Designing a minibinder against a nucleotidyl transferase domain

The target is a nucleotidyl transferase domain-containing protein. Its binding site spans helices and loops, mixing nonpolar side chains with polar and acidic ones.

Target sequence: MCDVVKAVILAGGKGTRLRPLTYAIPKPLLPINERPMLEHILLYLKKYGVTEVFMTIGYLGYQIKSYFGDGTDLGIRIKYVEEKKPLGTAGCLNLIKDELDDTFILIGGDNLTTLDLDKFVEFHKKSKGVGTVALFKYEEKLEYGIYELNDDSSVKGFLEKPISAHLAGTMIFALEPGIFEFIPENKEHSVINLTDDIIPRVLKSDKKFSGYAFGDYWVDIGRLSDYESAHSHQYFK

Starting minibinder, 74 residues: MTDKEILFKFIVIRLRKFASRSPGIKLKVFKEGDKKYAILDIDGKKYEFVLSKESSFDQLAKNLNFVISEVLKR

On the target, Pro20, Leu21, Ala24, Ile25 and Tyr227 offer nonpolar surface, as do Pro31, Pro36 and Tyr67. Gln63 and Ser66 can form hydrogen bonds, while Glu34 and Asp73 carry negative charge.

All structures and outcomes here are computed predictions, not laboratory measurements. Each candidate carries one mutation and is compared with the template, the best design so far.

1. The candidate has methionine in place of Ile6, a residue in the binder's first helix that rests against target Leu21 and Tyr227. Is this a predicted gain, a loss or neutral for binding? Result: A large loss. The binder can no longer be placed reliably on the target. A flexible, unbranched chain may be a poor substitute for the compact shape of isoleucine.

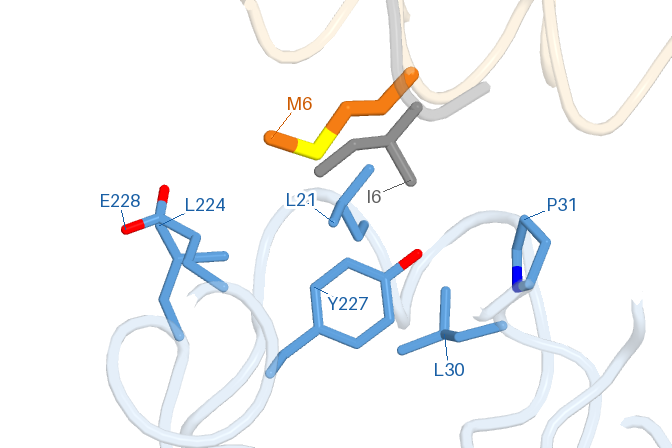
Methionine (orange) in place of binder Ile6 (gray), with target residues in blue, including Leu21, Pro31 and Tyr227. These views use one predicted model apiece and draw its polar contacts as dashes; the discussion ignores those that don't recur across predictions.

2. Could tyrosine in place of Ile6, the same binder residue facing target Leu21 and Tyr227, give a tighter hold? Result: No, a much looser hold is predicted. Tyrosine keeps both partners and contacts appear elsewhere, including a hydrogen bond from binder Asn65 to target Tyr62, but binder Ile13 loses target Pro36. The bulky ring may shift how the helix sits.

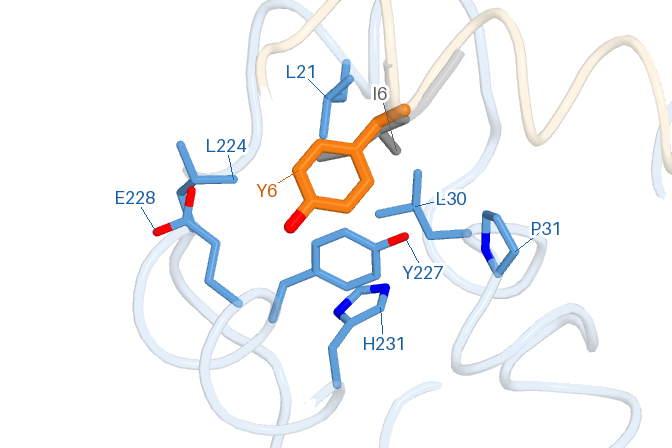
Tyrosine in place of binder Ile6, with target residues including Leu21, Tyr227 and His231.

3. Binder Leu15, in the first helix, makes no lasting contact with the target. Would alanine in its place be expected to raise or lower binding relative to the template? Result: Raise it, most likely, and this candidate becomes the template. Alanine has no regular target partner either, but binder Ile68 now meets target Gln63. The benefit is probably indirect, perhaps through a change in how the binder's helices settle.

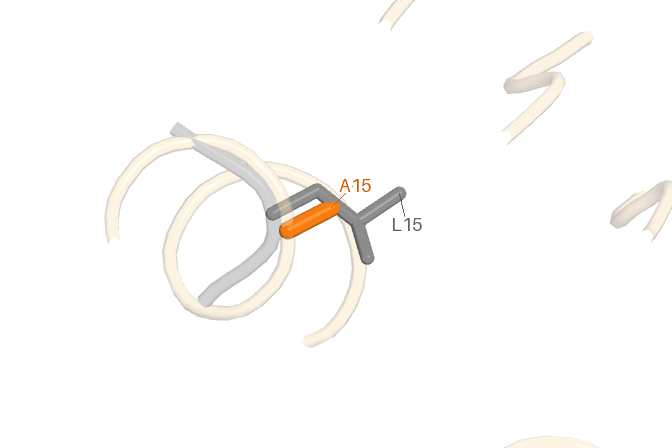
Alanine in place of binder Leu15, with no target residue near enough to show.

4. In the binder's second helix, Phe57 lies against target Pro20, Leu21 and Ala24. Is a candidate with tyrosine in place of Phe57 a stronger binder than the template? Result: No, it is predicted to be weaker. Tyrosine still touches Leu21 and Ala24 and hydrogen-bonds to the backbone of Pro20 and Leu21, but binder Asp3 loses target Pro20 and binder Leu72 loses target Ser66. The new bonds may not repay the cost of drawing a hydroxyl out of water.

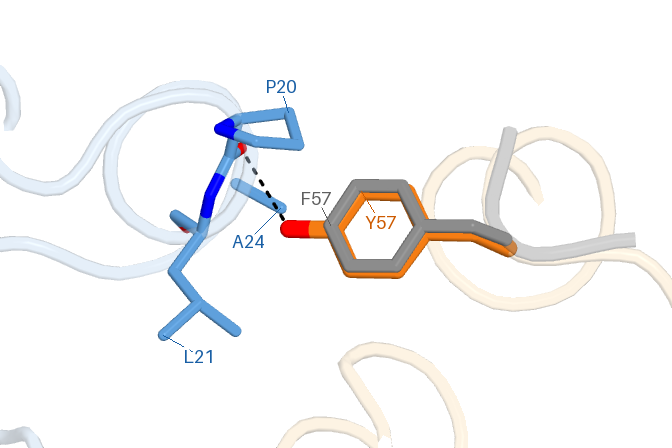
Tyrosine in place of binder Phe57, with target Pro20, Leu21 and Ala24.

5. Binder Val71, in the second helix, has no consistent partner on the target. Does predicted binding rise with methionine in place of Val71? Result: No, it stays about flat, and the template keeps valine. Methionine also fails to engage the target, and the contact between binder Leu72 and target Ser66 disappears at little apparent cost.

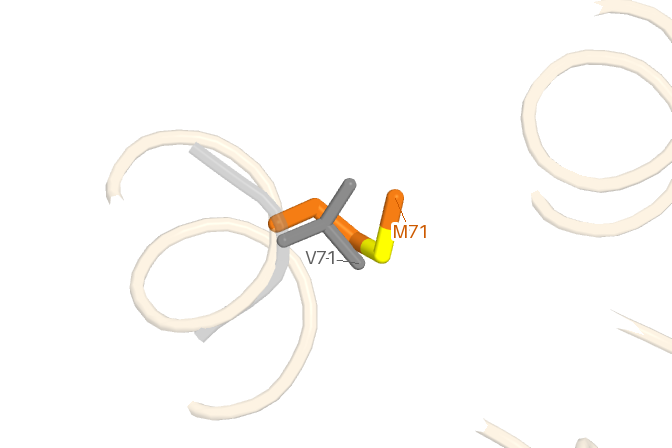
Methionine in place of binder Val71, with no target residue close enough to draw.

6. From the first helix, binder Ile13 nestles against target Pro31, Glu34, Pro36 and Tyr67. Is serine in place of Ile13 a gain, a loss or neutral? Result: A large predicted loss, with no dependable bound arrangement. Small, polar serine probably cannot supply the hydrocarbon surface that suits these proline and tyrosine rings.

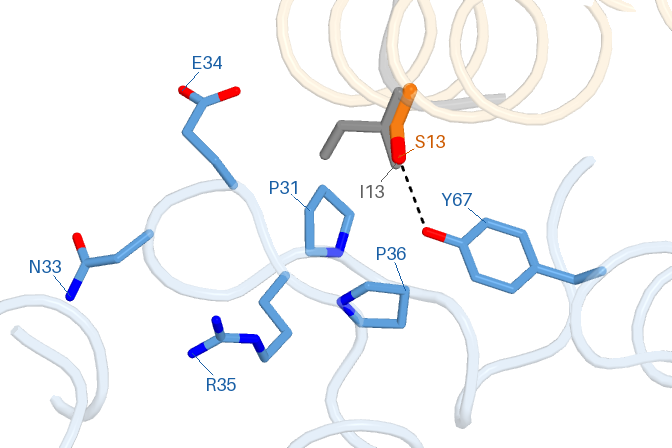
Serine in place of binder Ile13, with target residues including Pro31, Pro36 and Tyr67.

7. Lys9, in the binder's first helix, touches target Pro31 and Asn33, hydrogen-bonds to the Asn33 backbone and forms a salt bridge with Glu34. Could valine in place of Lys9 tighten the hold? Result: No, the modelled hold is looser. Valine touches Pro31 and Glu34 but has no amino group, and the missing hydrogen bond and salt bridge are the likely cause.

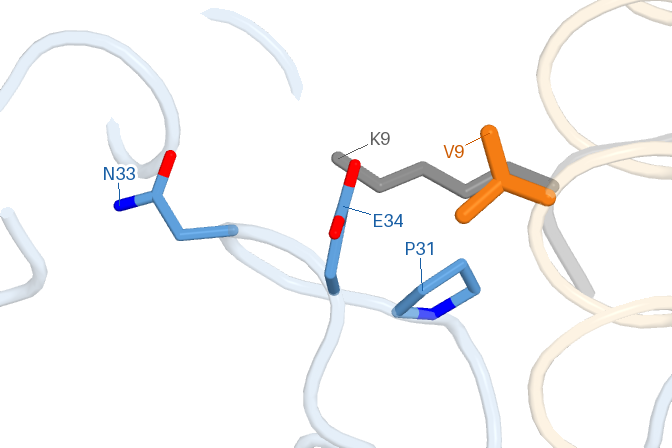
Valine in place of binder Lys9, with target Pro31, Asn33 and Glu34.

8. Binder Phe10, also in the first helix, presses against target Ile25, Leu29 and Pro31. Would alanine in its place be expected to raise or lower binding? Result: Raise it, most likely, and the mutation joins the template. Alanine retains only Pro31. Meanwhile, binder Leu7 gains target Ala24, and binder Arg14 moves its hydrogen bond from target Ser66 to Gln63. Removing the ring may let the helix seat more comfortably.

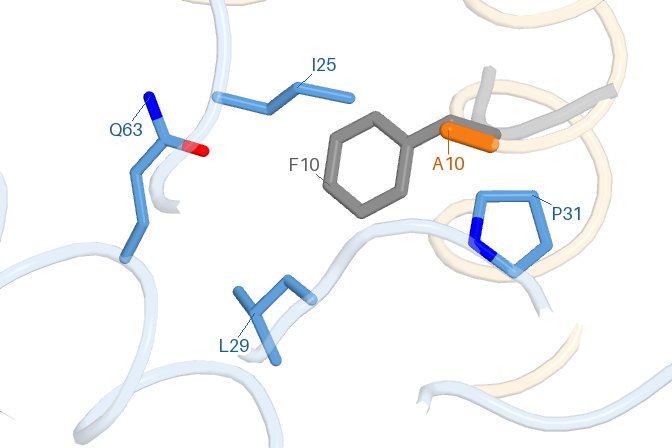
Alanine in place of binder Phe10, with target Ile25, Leu29, Pro31 and Gln63.

9. Ser20, in the binder's first helix, makes no sustained target contact. Is a candidate with lysine in place of Ser20 a stronger binder than the template? Result: No, it is predicted to be roughly equivalent, and serine stays. Lysine finds no stable partner, which probably explains why the added charge matters little.

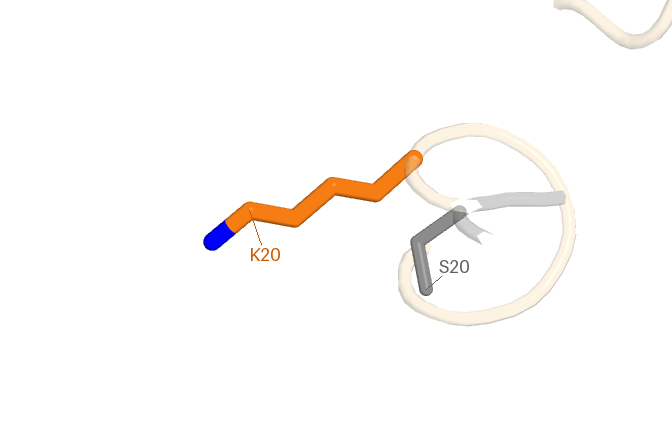
Lysine in place of binder Ser20, with no target residue within drawing range.

10. Does predicted binding rise with valine in place of binder Ile13, which contacts target Pro31, Glu34, Pro36 and Tyr67? Result: No, it stays about level, and isoleucine remains. Valine keeps only Pro36 and Tyr67, while binder Arg16 gains a salt bridge to target Glu34. A shorter branched, nonpolar chain seems adequate, perhaps helped by that charge pair.

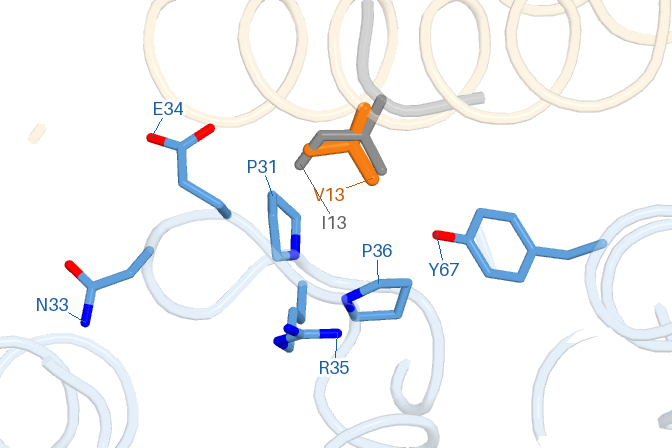
Valine in place of binder Ile13, with target residues including Glu34, Pro36 and Tyr67.

11. Arg21, in the binder's first helix, hydrogen-bonds to the backbone of target Ser66, Tyr67 and Phe68 and forms a salt bridge with Asp73. Is lysine in place of Arg21 a gain, a loss or neutral? Result: Neutral in the prediction, so the template is unchanged. Lysine merely rests against Asp73. The lost polar bonds may be worth little, since water can satisfy the same groups.

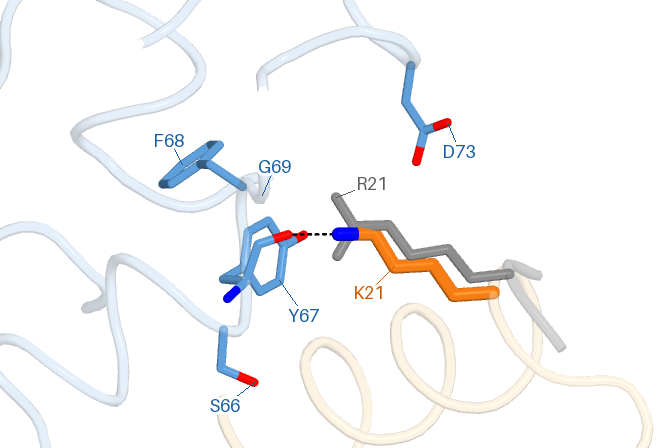
Lysine in place of binder Arg21, with target residues including Ser66, Tyr67, Phe68 and Asp73.

12. In the template, which now carries Ala10 and Ala15, Val71 still lacks a regular target contact. Could methionine in its place give this binder a tighter hold? Result: Yes, a tighter hold is predicted, and the mutation is kept. Methionine only grazes target Ser66. Binder Ile13 gains target Arg35, binder Leu7 loses target Ile25, and binder Arg14 trades its earlier hydrogen bond to target Gln63 for bonds to the Gln63 backbone and Ser66. This mutation is neutral alongside binder Phe10, so its value may depend on how Ala10 seats the binder.

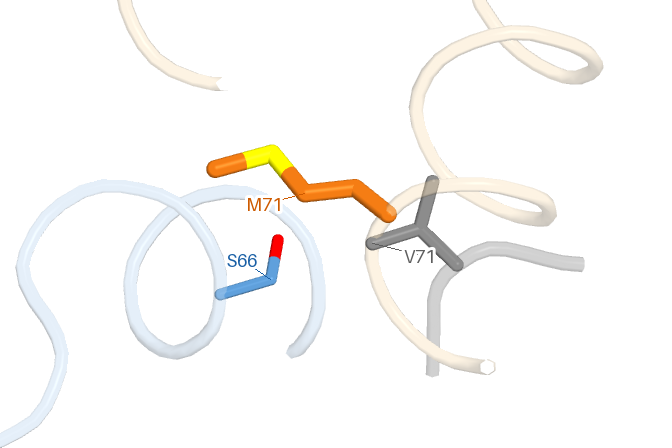
Methionine in place of binder Val71, with target Ser66.

13. Binder Ile13 now touches target Pro31, Glu34, Arg35, Pro36 and Tyr67. Would phenylalanine in its place be expected to raise or lower binding? Result: Lower it, most likely. The ring keeps all those partners except Tyr67, but among other shifts, binder Lys9 and Arg16 lose their salt bridges to target Glu34. Its bulk probably disturbs the neighboring interactions.

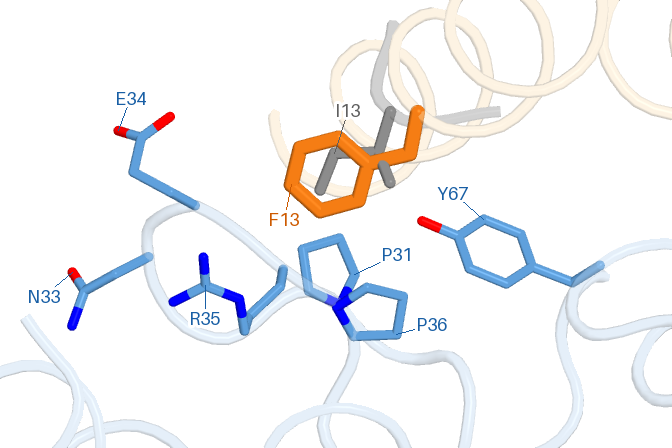
Phenylalanine in place of binder Ile13, with target residues including Pro31, Glu34, Pro36 and Tyr67.

14. Binder Arg21 currently bonds to the backbone of target Ser66 and Tyr67 and pairs with Asp73. Is a candidate with methionine in place of Arg21 stronger than the template? Result: No, computed binding is about equivalent, and arginine stays. Methionine only brushes Asp73. Together with the lysine candidate, this suggests that neither the charge nor the hydrogen bonds are essential here.

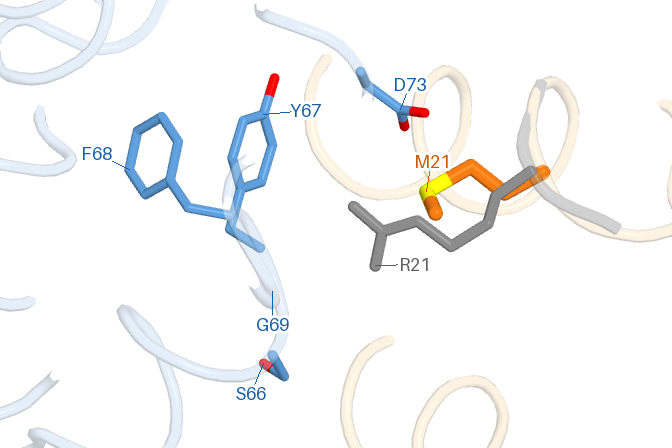
Methionine in place of binder Arg21, with target residues including Ser66, Tyr67 and Asp73.

15. Binder Ile13 sits against target Tyr67 and the loop bearing Pro31, Glu34, Arg35 and Pro36. Does predicted binding rise with lysine in place of Ile13? Result: No, it falls sharply, and the binder's placement becomes uncertain. Although acidic Glu34 is nearby, putting a charge among these rings is probably too costly.

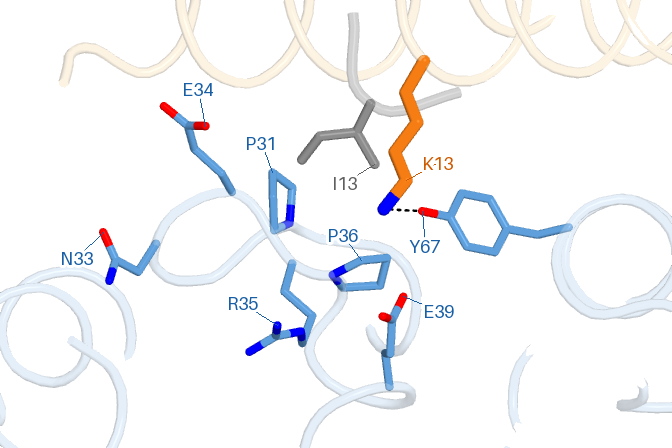
Lysine in place of binder Ile13, with target residues including Glu34, Arg35, Pro36 and Tyr67.

16. Binder Ile6 still lies against target Leu21 and Tyr227. Is alanine in its place a gain, a loss or neutral? Result: A predicted loss. Alanine reaches Leu21 but not Tyr227, and a new contact between binder Met1 and target His231 does not make up the difference. A methyl group seems too small to fill this space.

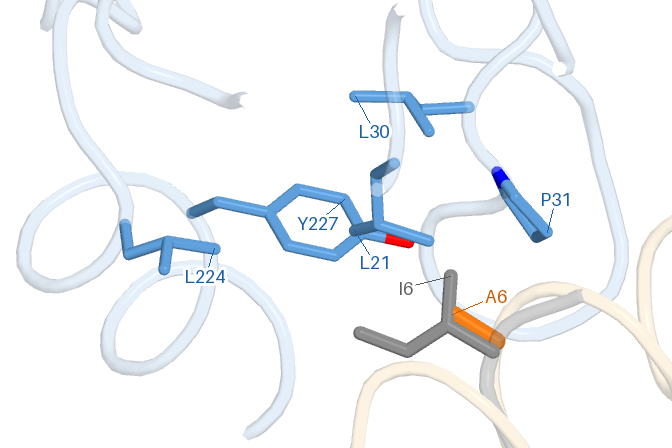
Alanine in place of binder Ile6, with target residues including Leu21, Leu224 and Tyr227.

17. In the binder's first helix, Arg14 hydrogen-bonds to target Ser66 and the Gln63 backbone while leaning on Tyr67. Could lysine in place of Arg14 tighten the hold? Result: No, a looser hold is expected. Lysine makes the same contacts, so these do not explain the outcome. Arginine's flat guanidinium group may offer better geometry.

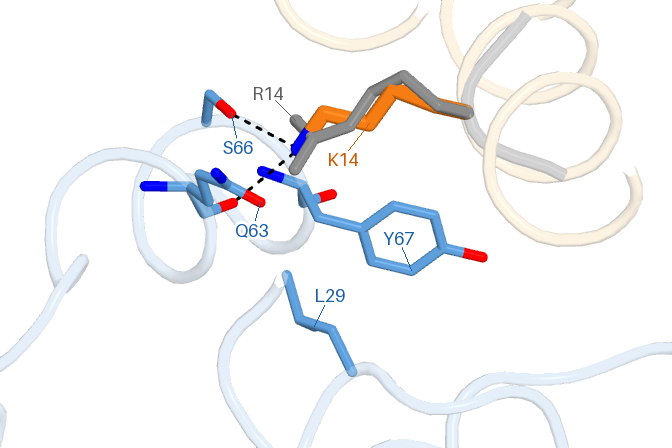
Lysine in place of binder Arg14, with target Leu29, Gln63, Ser66 and Tyr67.

The best design overall is candidate 12, with alanine in place of both Phe10 and Leu15, and methionine in place of Val71. It is predicted to bind far better than the starting design, and its interface is modelled with confidence.

Final sequence: MTDKEILFKAIVIRARKFASRSPGIKLKVFKEGDKKYAILDIDGKKYEFVLSKESSFDQLAKNLNFVISEMLKR

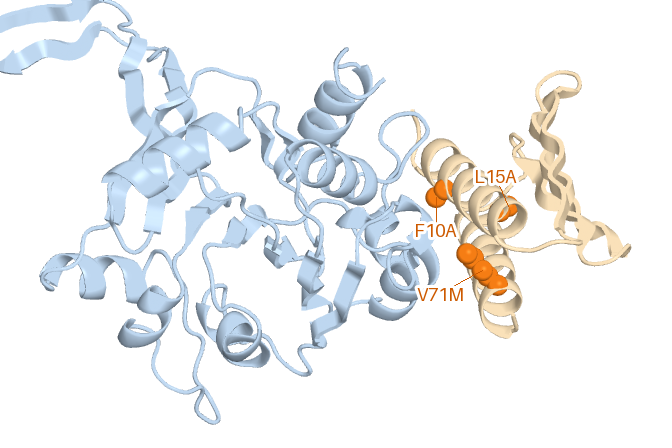
The whole final complex, with the target pale blue, the binder pale orange and the side chains that differ from the start as orange spheres.

For this target, the predictions favor a first helix anchored by branched, nonpolar side chains. Binder position 6, against target Leu21 and Tyr227, prefers isoleucine to alanine, and strongly prefers it to methionine or tyrosine. Position 13, against target Pro36 and Tyr67, accepts isoleucine or valine, whereas phenylalanine fares worse and serine or lysine far worse.

Around these anchors, the predictions favor binder Lys9 for target Asn33 and Glu34, binder Arg14 for target Gln63, Ser66 and Tyr67, and binder Phe57 for target Pro20, Leu21 and Ala24. They argue against valine at 9, and even against the conservative choices of lysine at 14 and tyrosine at 57. Binder positions 20 and 21 tolerate the changes tried.

The predicted gains come from small side chains at binder positions 10 and 15, with methionine at 71 helping once both are present. These appear to adjust the overall fit, so the favored approach is to preserve the anchors and avoid adding bulk merely to touch more of the target.